Scientist: The target is a type II toxin-antitoxin system RelE/ParE family toxin from Brevundimonas, possibly just one domain of it: MTRVIWSAGARAELKKAYDYIAVENPAAAERTVARIEAAAEFVARRNIGRIGRRRGTFEKSVIGTRYILIYTRDEGLGETRIVTVLHSSRDYGR

The starting nanobody, numbered sequentially along its chain: QVQLVESGGGLVQAGGSLRLSCAASGSSFRILNMGWYRQAPGKQRELVAVIFGKRFEIYADSVEGRSTISSDNAKNTVYLQLSSLKPEDTAVYYCNANFAGLASEDNLEVYWGQGTQVTVSS

In silico complex, binder last:
């Protein structure tokens, strides 16, 4: 069990995701962000993400969305740090 | 199960202020975000404000500059301070929360409170 820490960049990307969807549907934006938040809490409990493309990172596709969490884990400090949130159709392939 | 209980509604003169509270209680859960919506008679429910933990807050344009959403994480409570109230703010105000179930990442549930009436008289 680790605690979740959201980097400033990850918080900005999360807000961008909200703002993009909320133009038409604030409730849908709220639920999409909630799914991303839930995935972060889940990988903090059970590290089920795949080894990421960048050295030292993990990746987890967020079920029910087109978003991917990019994160690191520090077991010594008991932390899971969300480095960024990527939209799979825009940023996939890195 | 999560229960959401709103309080702080009532009758207020135009130009006045109110502080709404919403307390979440229940069995084991992780609250991801909490927010406020409102519904005036004959209108669709609309967003007022939502807070996503310590990450960010969102305000509807109609209340920006005269509302503040905040949370007390120790009490699982969200507050909405409304000021410079107008008759157009008259509505039932509903608290909501998105909650992550413990079994899987896709076990996401939304809970709504029963609503609290705010009436702004001219």
């Amino acid at each position: 069990m680790t605690r979740v820490i959201w980097s400033a960049g990850a918080r900005a990307e999360l807000k961008k995701a909200y703002d993009y969807i909320a133009v038409e549907n604030p409730a849908a934006a709220e639920r999409t962000v909630a799914r991303i938040e839930a995935a972060a809490e889940f990988v903090a409990r059970r590290n089920i993400g795949r080894i990421g493309r960048r050295r030292g990172t993990f990746e987890k596709s967020v079920i029910g969305t087109r978003y991917i969490l990019i994160y690191t884990r520090d077991e010594g400090l008991g932390e899971t740090r969300i480095v960024t949130v990527l939209h799979s159709s825009r940023d996939y392939g890195r | 199960q999560v229960q959401l209980v709103e309080s702080g509604g009532g009758l207020v003169q135009a130009g006045g202020s109110l502080r709404l509270s919403c307390a979440a209680s229940g069995s084991s859960f992780r609250i991801l975000n909490m927010g406020w919506y409102r519904q005036a008679p004959g209108k669709q429910r609309e967003l007022v404000a939502v807070i996503f933990g310590k990450r960010f807050e969102i305000y509807a344009d109609s209340v920006e500059g005269r509302s503040t959403i905040s949370s007390d994480n120790a009490k699982n409570t969200v507050y909405l301070q409304l000021s410079s109230l107008k008759p157009e703010d008259t509505a039932v105000y509903y608290c909501n929360a998105n909650f992550a179930g413990l079994a899987s990442e896709d076990n996401l549930e939304v809970y709504w409170g029963q609503g609290t009436q705010v009436t702004v008289s001219s």

Colleague: All structures and effects on binding here come from modeling, and none has been tested experimentally.

Scientist: What does R55→G do in the binder's CDR2?

Colleague: It gives a large predicted loss. R55 lies against target W6, R11 and E37, forming a salt bridge with E37. Glycine offers neither reach nor charge, which may be why the model finds no reliable way to dock this variant.

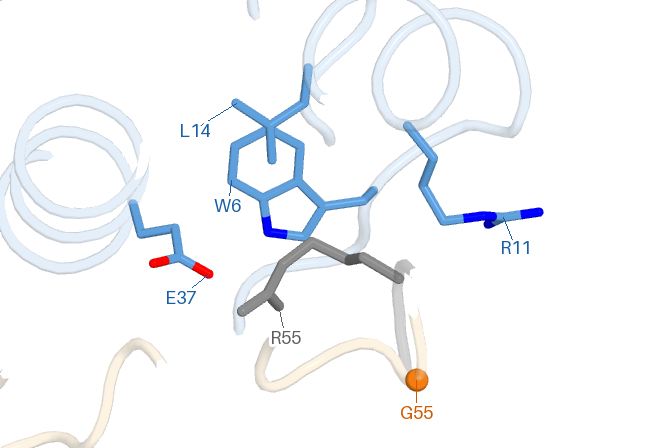
R55→G overlaid on the earlier pose near target W6, R11 and E37, with the old side chain gray, the new residue orange and target residues blue. These views use one predicted model apiece and draw its polar contacts as dashes; some don't hold up in repeat predictions, and the text doesn't count them.

Scientist: And I58→L/E105→T, in CDR2 and CDR3?

Colleague: The pair comes out far behind in the prediction. Binder I58 rests on target K15 and Y18, while E105 meets F42 and I63 and pairs with K60. Leucine branches differently and threonine has no charge, but the variant's placement is too uncertain to say which matters.

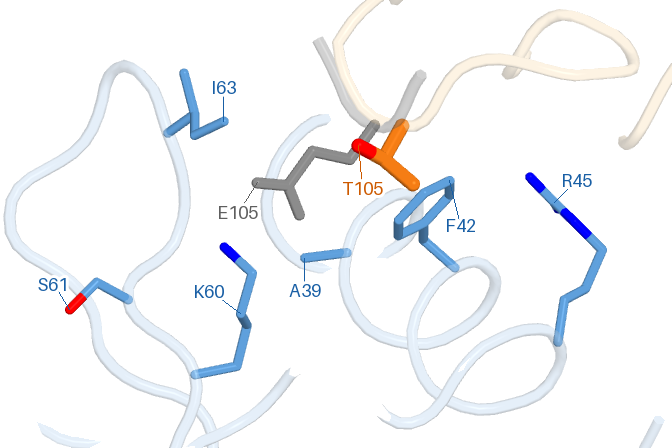
E105→T overlaid on the earlier pose near target F42, K60 and I63.

Scientist: What about F56→W in CDR2?

Colleague: The predicted effect is strongly negative. Phenylalanine sits against L14, K15 and Y18 on a target helix, whereas tryptophan meets R11 and L14. Binder V50 also leaves target Y18, and binder R55 leaves W6 and R11, suggesting that the larger ring unsettles its neighbors.

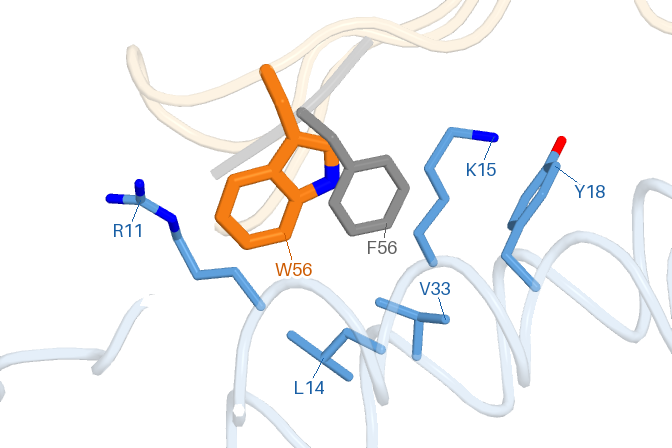
F56→W with target R11, L14, K15 and Y18.

Scientist: How does N98→Y fare in CDR3?

Colleague: It is a predicted gain. Asparagine touches only target A34, but tyrosine spreads across E30, R31 and A34, and binder A100 now reaches target A38. The ring probably covers more of this helix while offering a polar tip to its charged surroundings. This variant becomes the parent sequence.

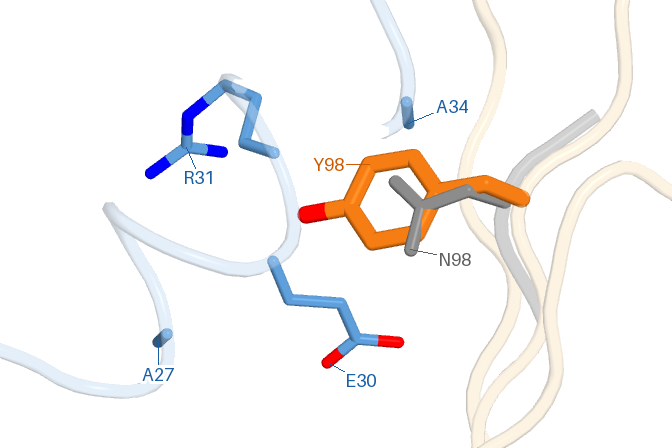
N98→Y with target E30, R31 and A34.

Scientist: Then Y98→F, at the same position?

Colleague: That falls far behind in the prediction. Without the hydroxyl, the ring leaves target E30 and R31 and sits on A34 and E37. Binder V50 and F52 lose E30 too, and L47 loses target P26. The hydroxyl may help position the ring, although no specific hydrogen bond is evident.

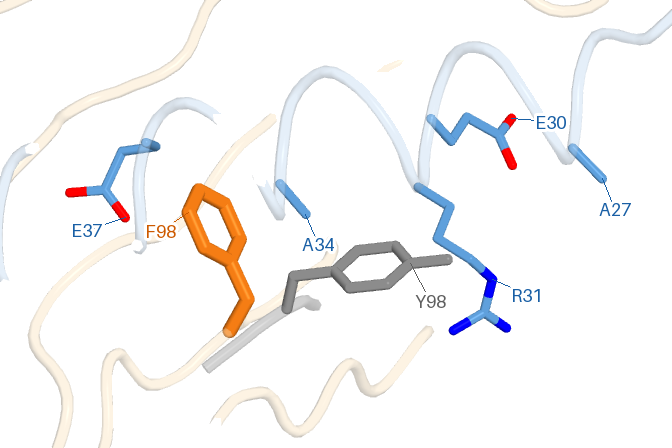
Y98→F with target E30, R31, A34 and E37.

Scientist: What happens with R55→G/L102→I?

Colleague: The predicted effect is negative. Binder G55 has no lasting contact. In CDR3, L102 leans on target R45 and hydrogen-bonds to it through the backbone, while isoleucine only grazes it. Binder K54 picks up target W6 and a salt bridge with E41, apparently without making up the difference.

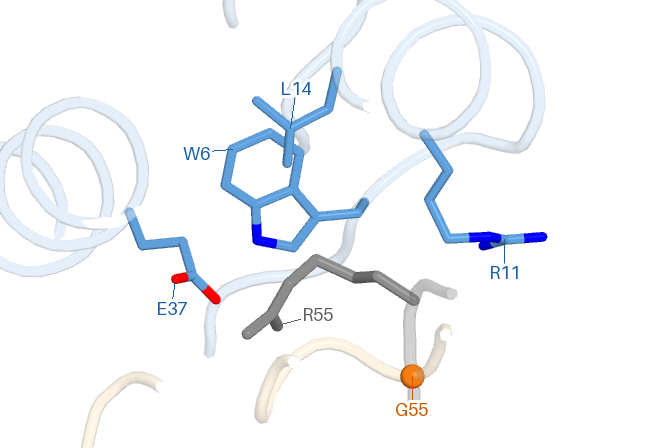
R55→G with target W6, R11 and E37.

Scientist: And G35→L in CDR1?

Colleague: A large predicted loss follows. Glycine scarcely meets target E30, and leucine presses against it. Meanwhile binder L32, L47 and V50 lose target A34, P26 and E30, respectively. A side chain here probably takes up room that the target needs.

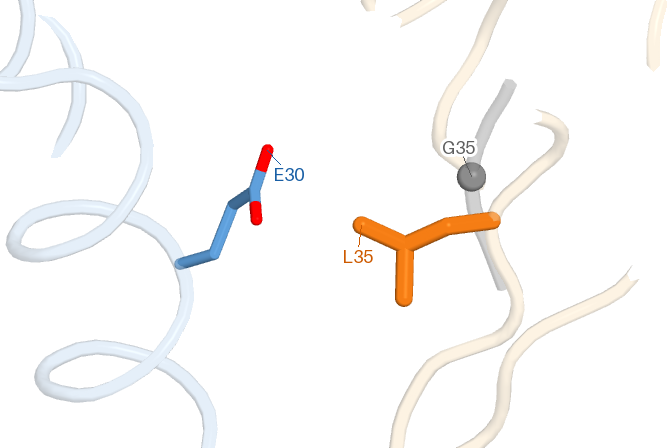
G35→L with target E30.

Scientist: What comes of F56→Y/I58→V in CDR2?

Colleague: The pair comes out behind in the prediction. Binder Y56 touches target R11 and K15, giving up L14 and Y18, and the shorter V58 keeps Y18 but loses K15. New hydrogen bonds appear elsewhere, yet binder R55 leaves target W6 and R11. Poorer hydrophobic packing is a plausible cause, shared in unknown proportion between the mutations.

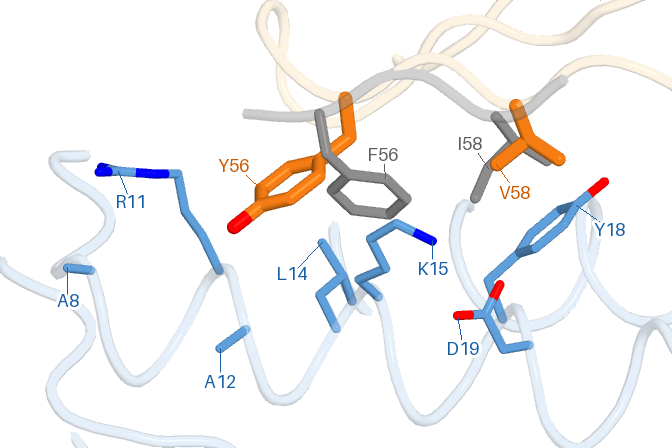
F56→Y/I58→V with target R11, L14, K15 and Y18.

Scientist: How about G35→N/Y98→W?

Colleague: The predicted effect is sharply negative. Tryptophan keeps tyrosine's contacts with target E30, R31 and A34, and asparagine now lies against E30. Binder L47 loses target P26, and V50 and F52 lose E30. This resembles the crowding suggested by G35→L, though the bulkier ring could also contribute.

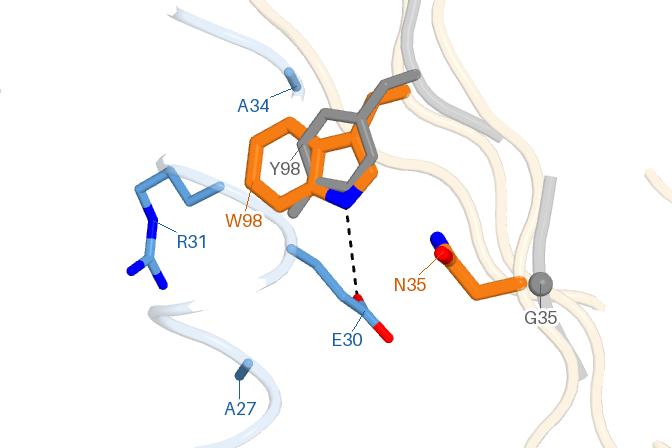
G35→N/Y98→W with target E30, R31 and A34.

Scientist: What does N96→Y/L108→Q do in CDR3?

Colleague: It lands far behind in the prediction. Binder N96 hydrogen-bonds to target E30, and tyrosine replaces that bond with simple packing. L108 covers target A34 and R35, whereas glutamine only brushes R35. Binder V50 and F52 again leave E30. Either the lost bond or the lost hydrophobic cover could be responsible.

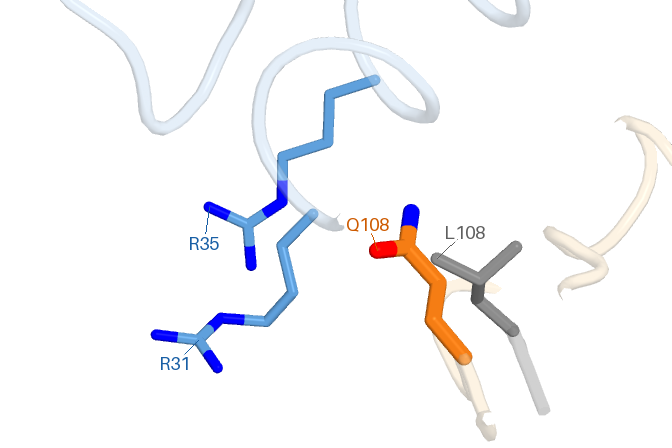
L108→Q near target R31 and R35, with the earlier binder overlaid on the new pose.

Scientist: And G101→D, also in CDR3?

Colleague: The predicted effect is neutral. Glycine only skims target R45, and aspartate finds no lasting partner, although binder L102 gains target E41. The added charge seems to have little to interact with. The parent sequence stays as it is.

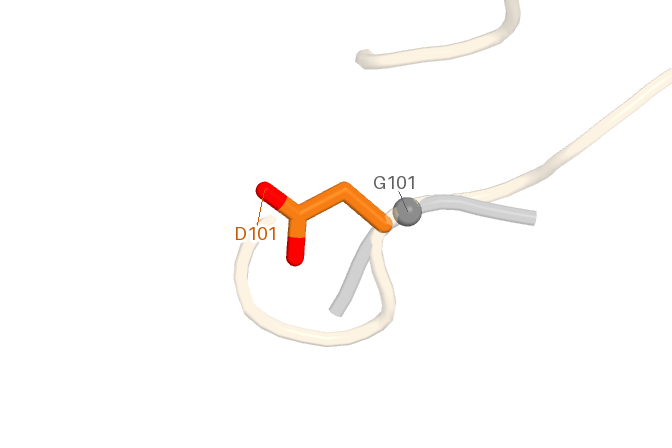
G101→D, with no target residue close enough to be drawn.

Scientist: What about R55→G/Y98→L?

Colleague: Together they bring a large predicted loss. They remove the arginine that pairs with target E37 and the ring that spans E30, R31 and A34. The variant cannot be placed reliably, so what leucine would touch is unknown.

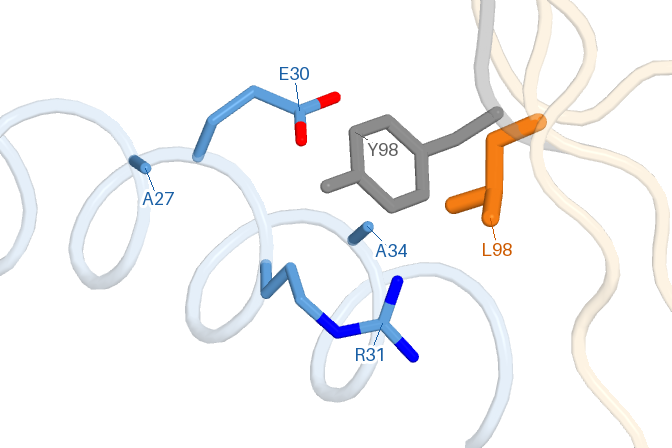
Y98→L with target A27, E30, R31 and A34.

Scientist: And R55→G alone, on the parent sequence carrying Y98?

Colleague: It comes out behind in the prediction. Glycine replaces none of the contacts with target W6, R11 and E37, and binder L102 stops packing against target R45. The loss is milder than in the first step, perhaps because Y98 helps hold the complex together.

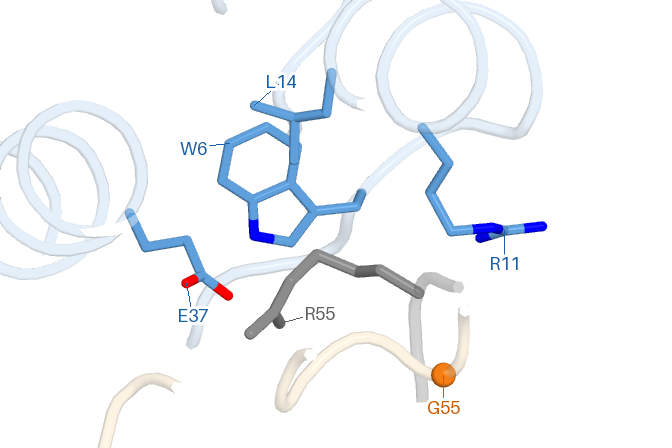
R55→G with target W6, R11, L14 and E37.

Scientist: What if the step is N33→S/R55→G?

Colleague: That is a predicted loss. In CDR1, N33 hydrogen-bonds to target E37, while serine bonds to and nestles against E30. Binder F52 gains E37 and K54 gains target W6, but G55 only grazes target R11. The missing arginine is the likely cause, since removing it alone also sets the prediction back.

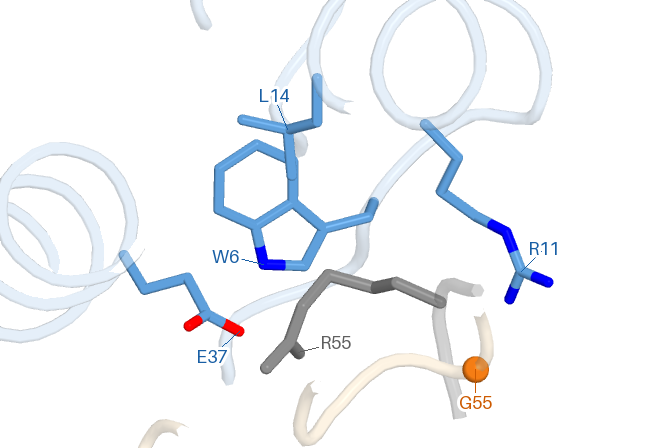
R55→G near target W6, R11 and E37.

Scientist: And N33→S/V110→L?

Colleague: This pair comes out ahead in the prediction. Serine again moves the hydrogen bond from target E37 to E30, while binder F52 gains E37 and F56 gains target V33. Neither valine nor leucine at CDR3 position 110 has a lasting target contact. The small serine may allow a closer fit, but an indirect effect of L110 cannot be excluded. Both mutations join Y98 in the parent sequence.

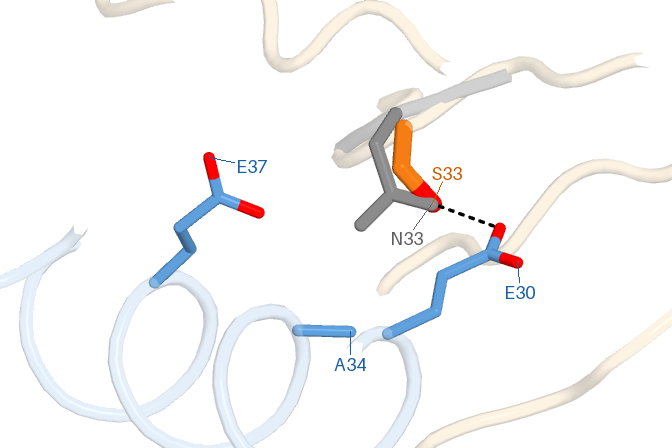
N33→S with target E30, A34 and E37.

Scientist: How does F99→V/L108→E do in CDR3?

Colleague: The predicted effect is heavily negative. Binder position 99 has no persistent contact before or after. Glutamate trades L108's packing on target A34 and R35 for a salt bridge with R35. The binder shifts, its R30 losing the salt bridge with target E41 and its L32 leaving A34 and E37. Hydrophobic cover may matter more here than a charge pair, though F99 could also support the loop.

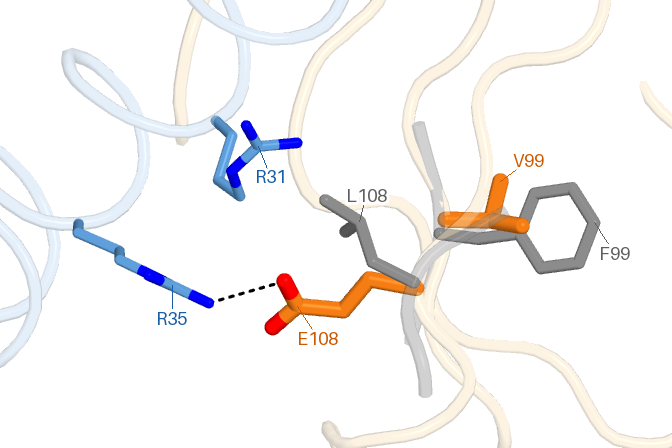
F99→V/L108→E near target R31 and R35, with the earlier binder overlaid on the new pose.

Scientist: And D106→N/L108→E?

Colleague: That also trails far behind in the prediction. Binder D106 touches I63 in a target loop and L108 covers A34 and R35, but neither replacement keeps a stable contact. The binder shifts again, and its R30 loses the salt bridge with target E41. The recurrence points toward L108→E, although no step isolates it.

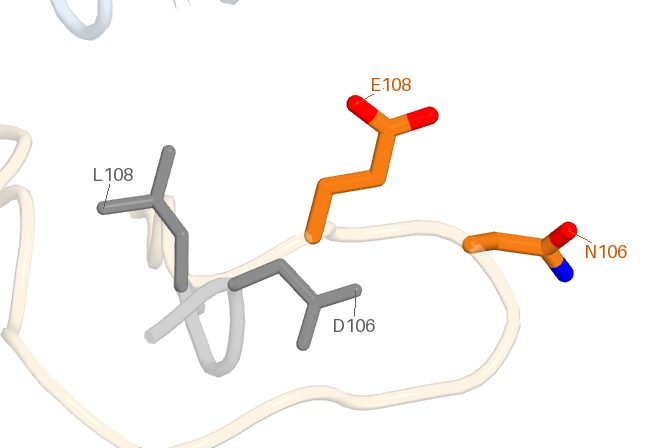
D106→N/L108→E with the earlier binder overlaid on the new pose and no target residue close enough to be drawn.

Scientist: What does F56→L do?

Colleague: It brings a predicted loss. Leucine keeps target L14 and K15 but misses Y18 and V33, and binder I58 loses K15. Considering tryptophan and tyrosine as well, this patch seems to suit phenylalanine's particular size and nonpolar ring.

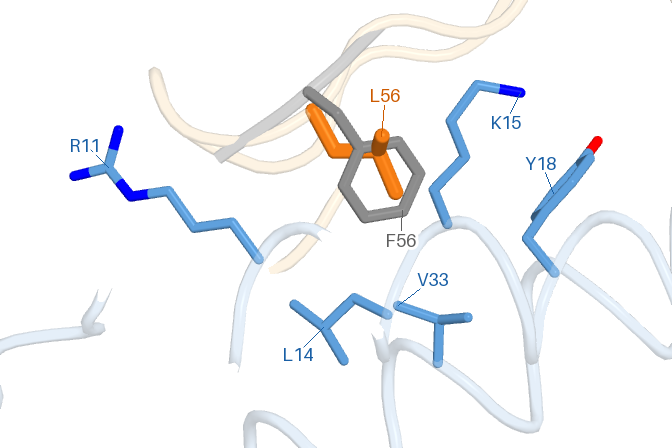
F56→L with target L14, K15, Y18 and V33.

Scientist: Which design is best overall?

Colleague: The one carrying N33→S/N98→Y/V110→L, which comes out ahead of the start in the prediction and has a confidently modeled interface: QVQLVESGGGLVQAGGSLRLSCAASGSSFRILSMGWYRQAPGKQRELVAVIFGKRFEIYADSVEGRSTISSDNAKNTVYLQLSSLKPEDTAVYYCNAYFAGLASEDNLELYWGQGTQVTVSS

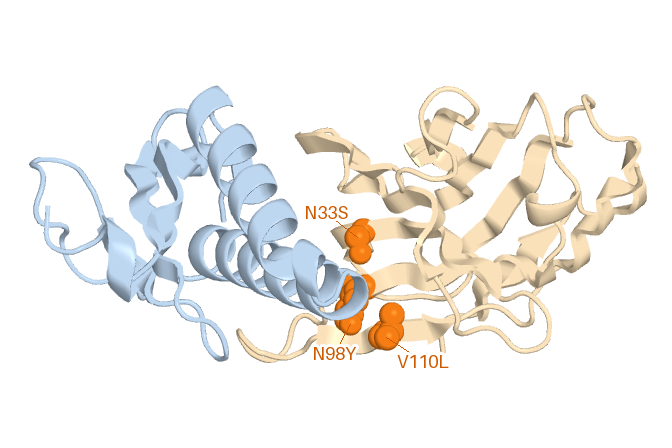
The whole final complex, with the target pale blue, the binder pale orange and side chains that differ from the start as orange spheres.

Scientist: So what does this target want from a binder?

Colleague: The predictions favor nonpolar side chains over its helical face: binder F52, F56 and I58 around target Y18, and L32 and L108 around target A34. They favor tyrosine at binder position 98, spanning target E30, R31 and A34. Target E30 takes hydrogen bonds from binder S33, Y37 and N96, with glycine at 35 apparently leaving room. Salt bridges join binder R55 to target E37, R30 to E41, and E105 to K60.

The single mutations argue against removing R55, resizing F56, dropping Y98's hydroxyl or adding bulk at 35. Polar replacements for L108 also look unfavorable in the predictions, though that evidence comes only from paired mutations.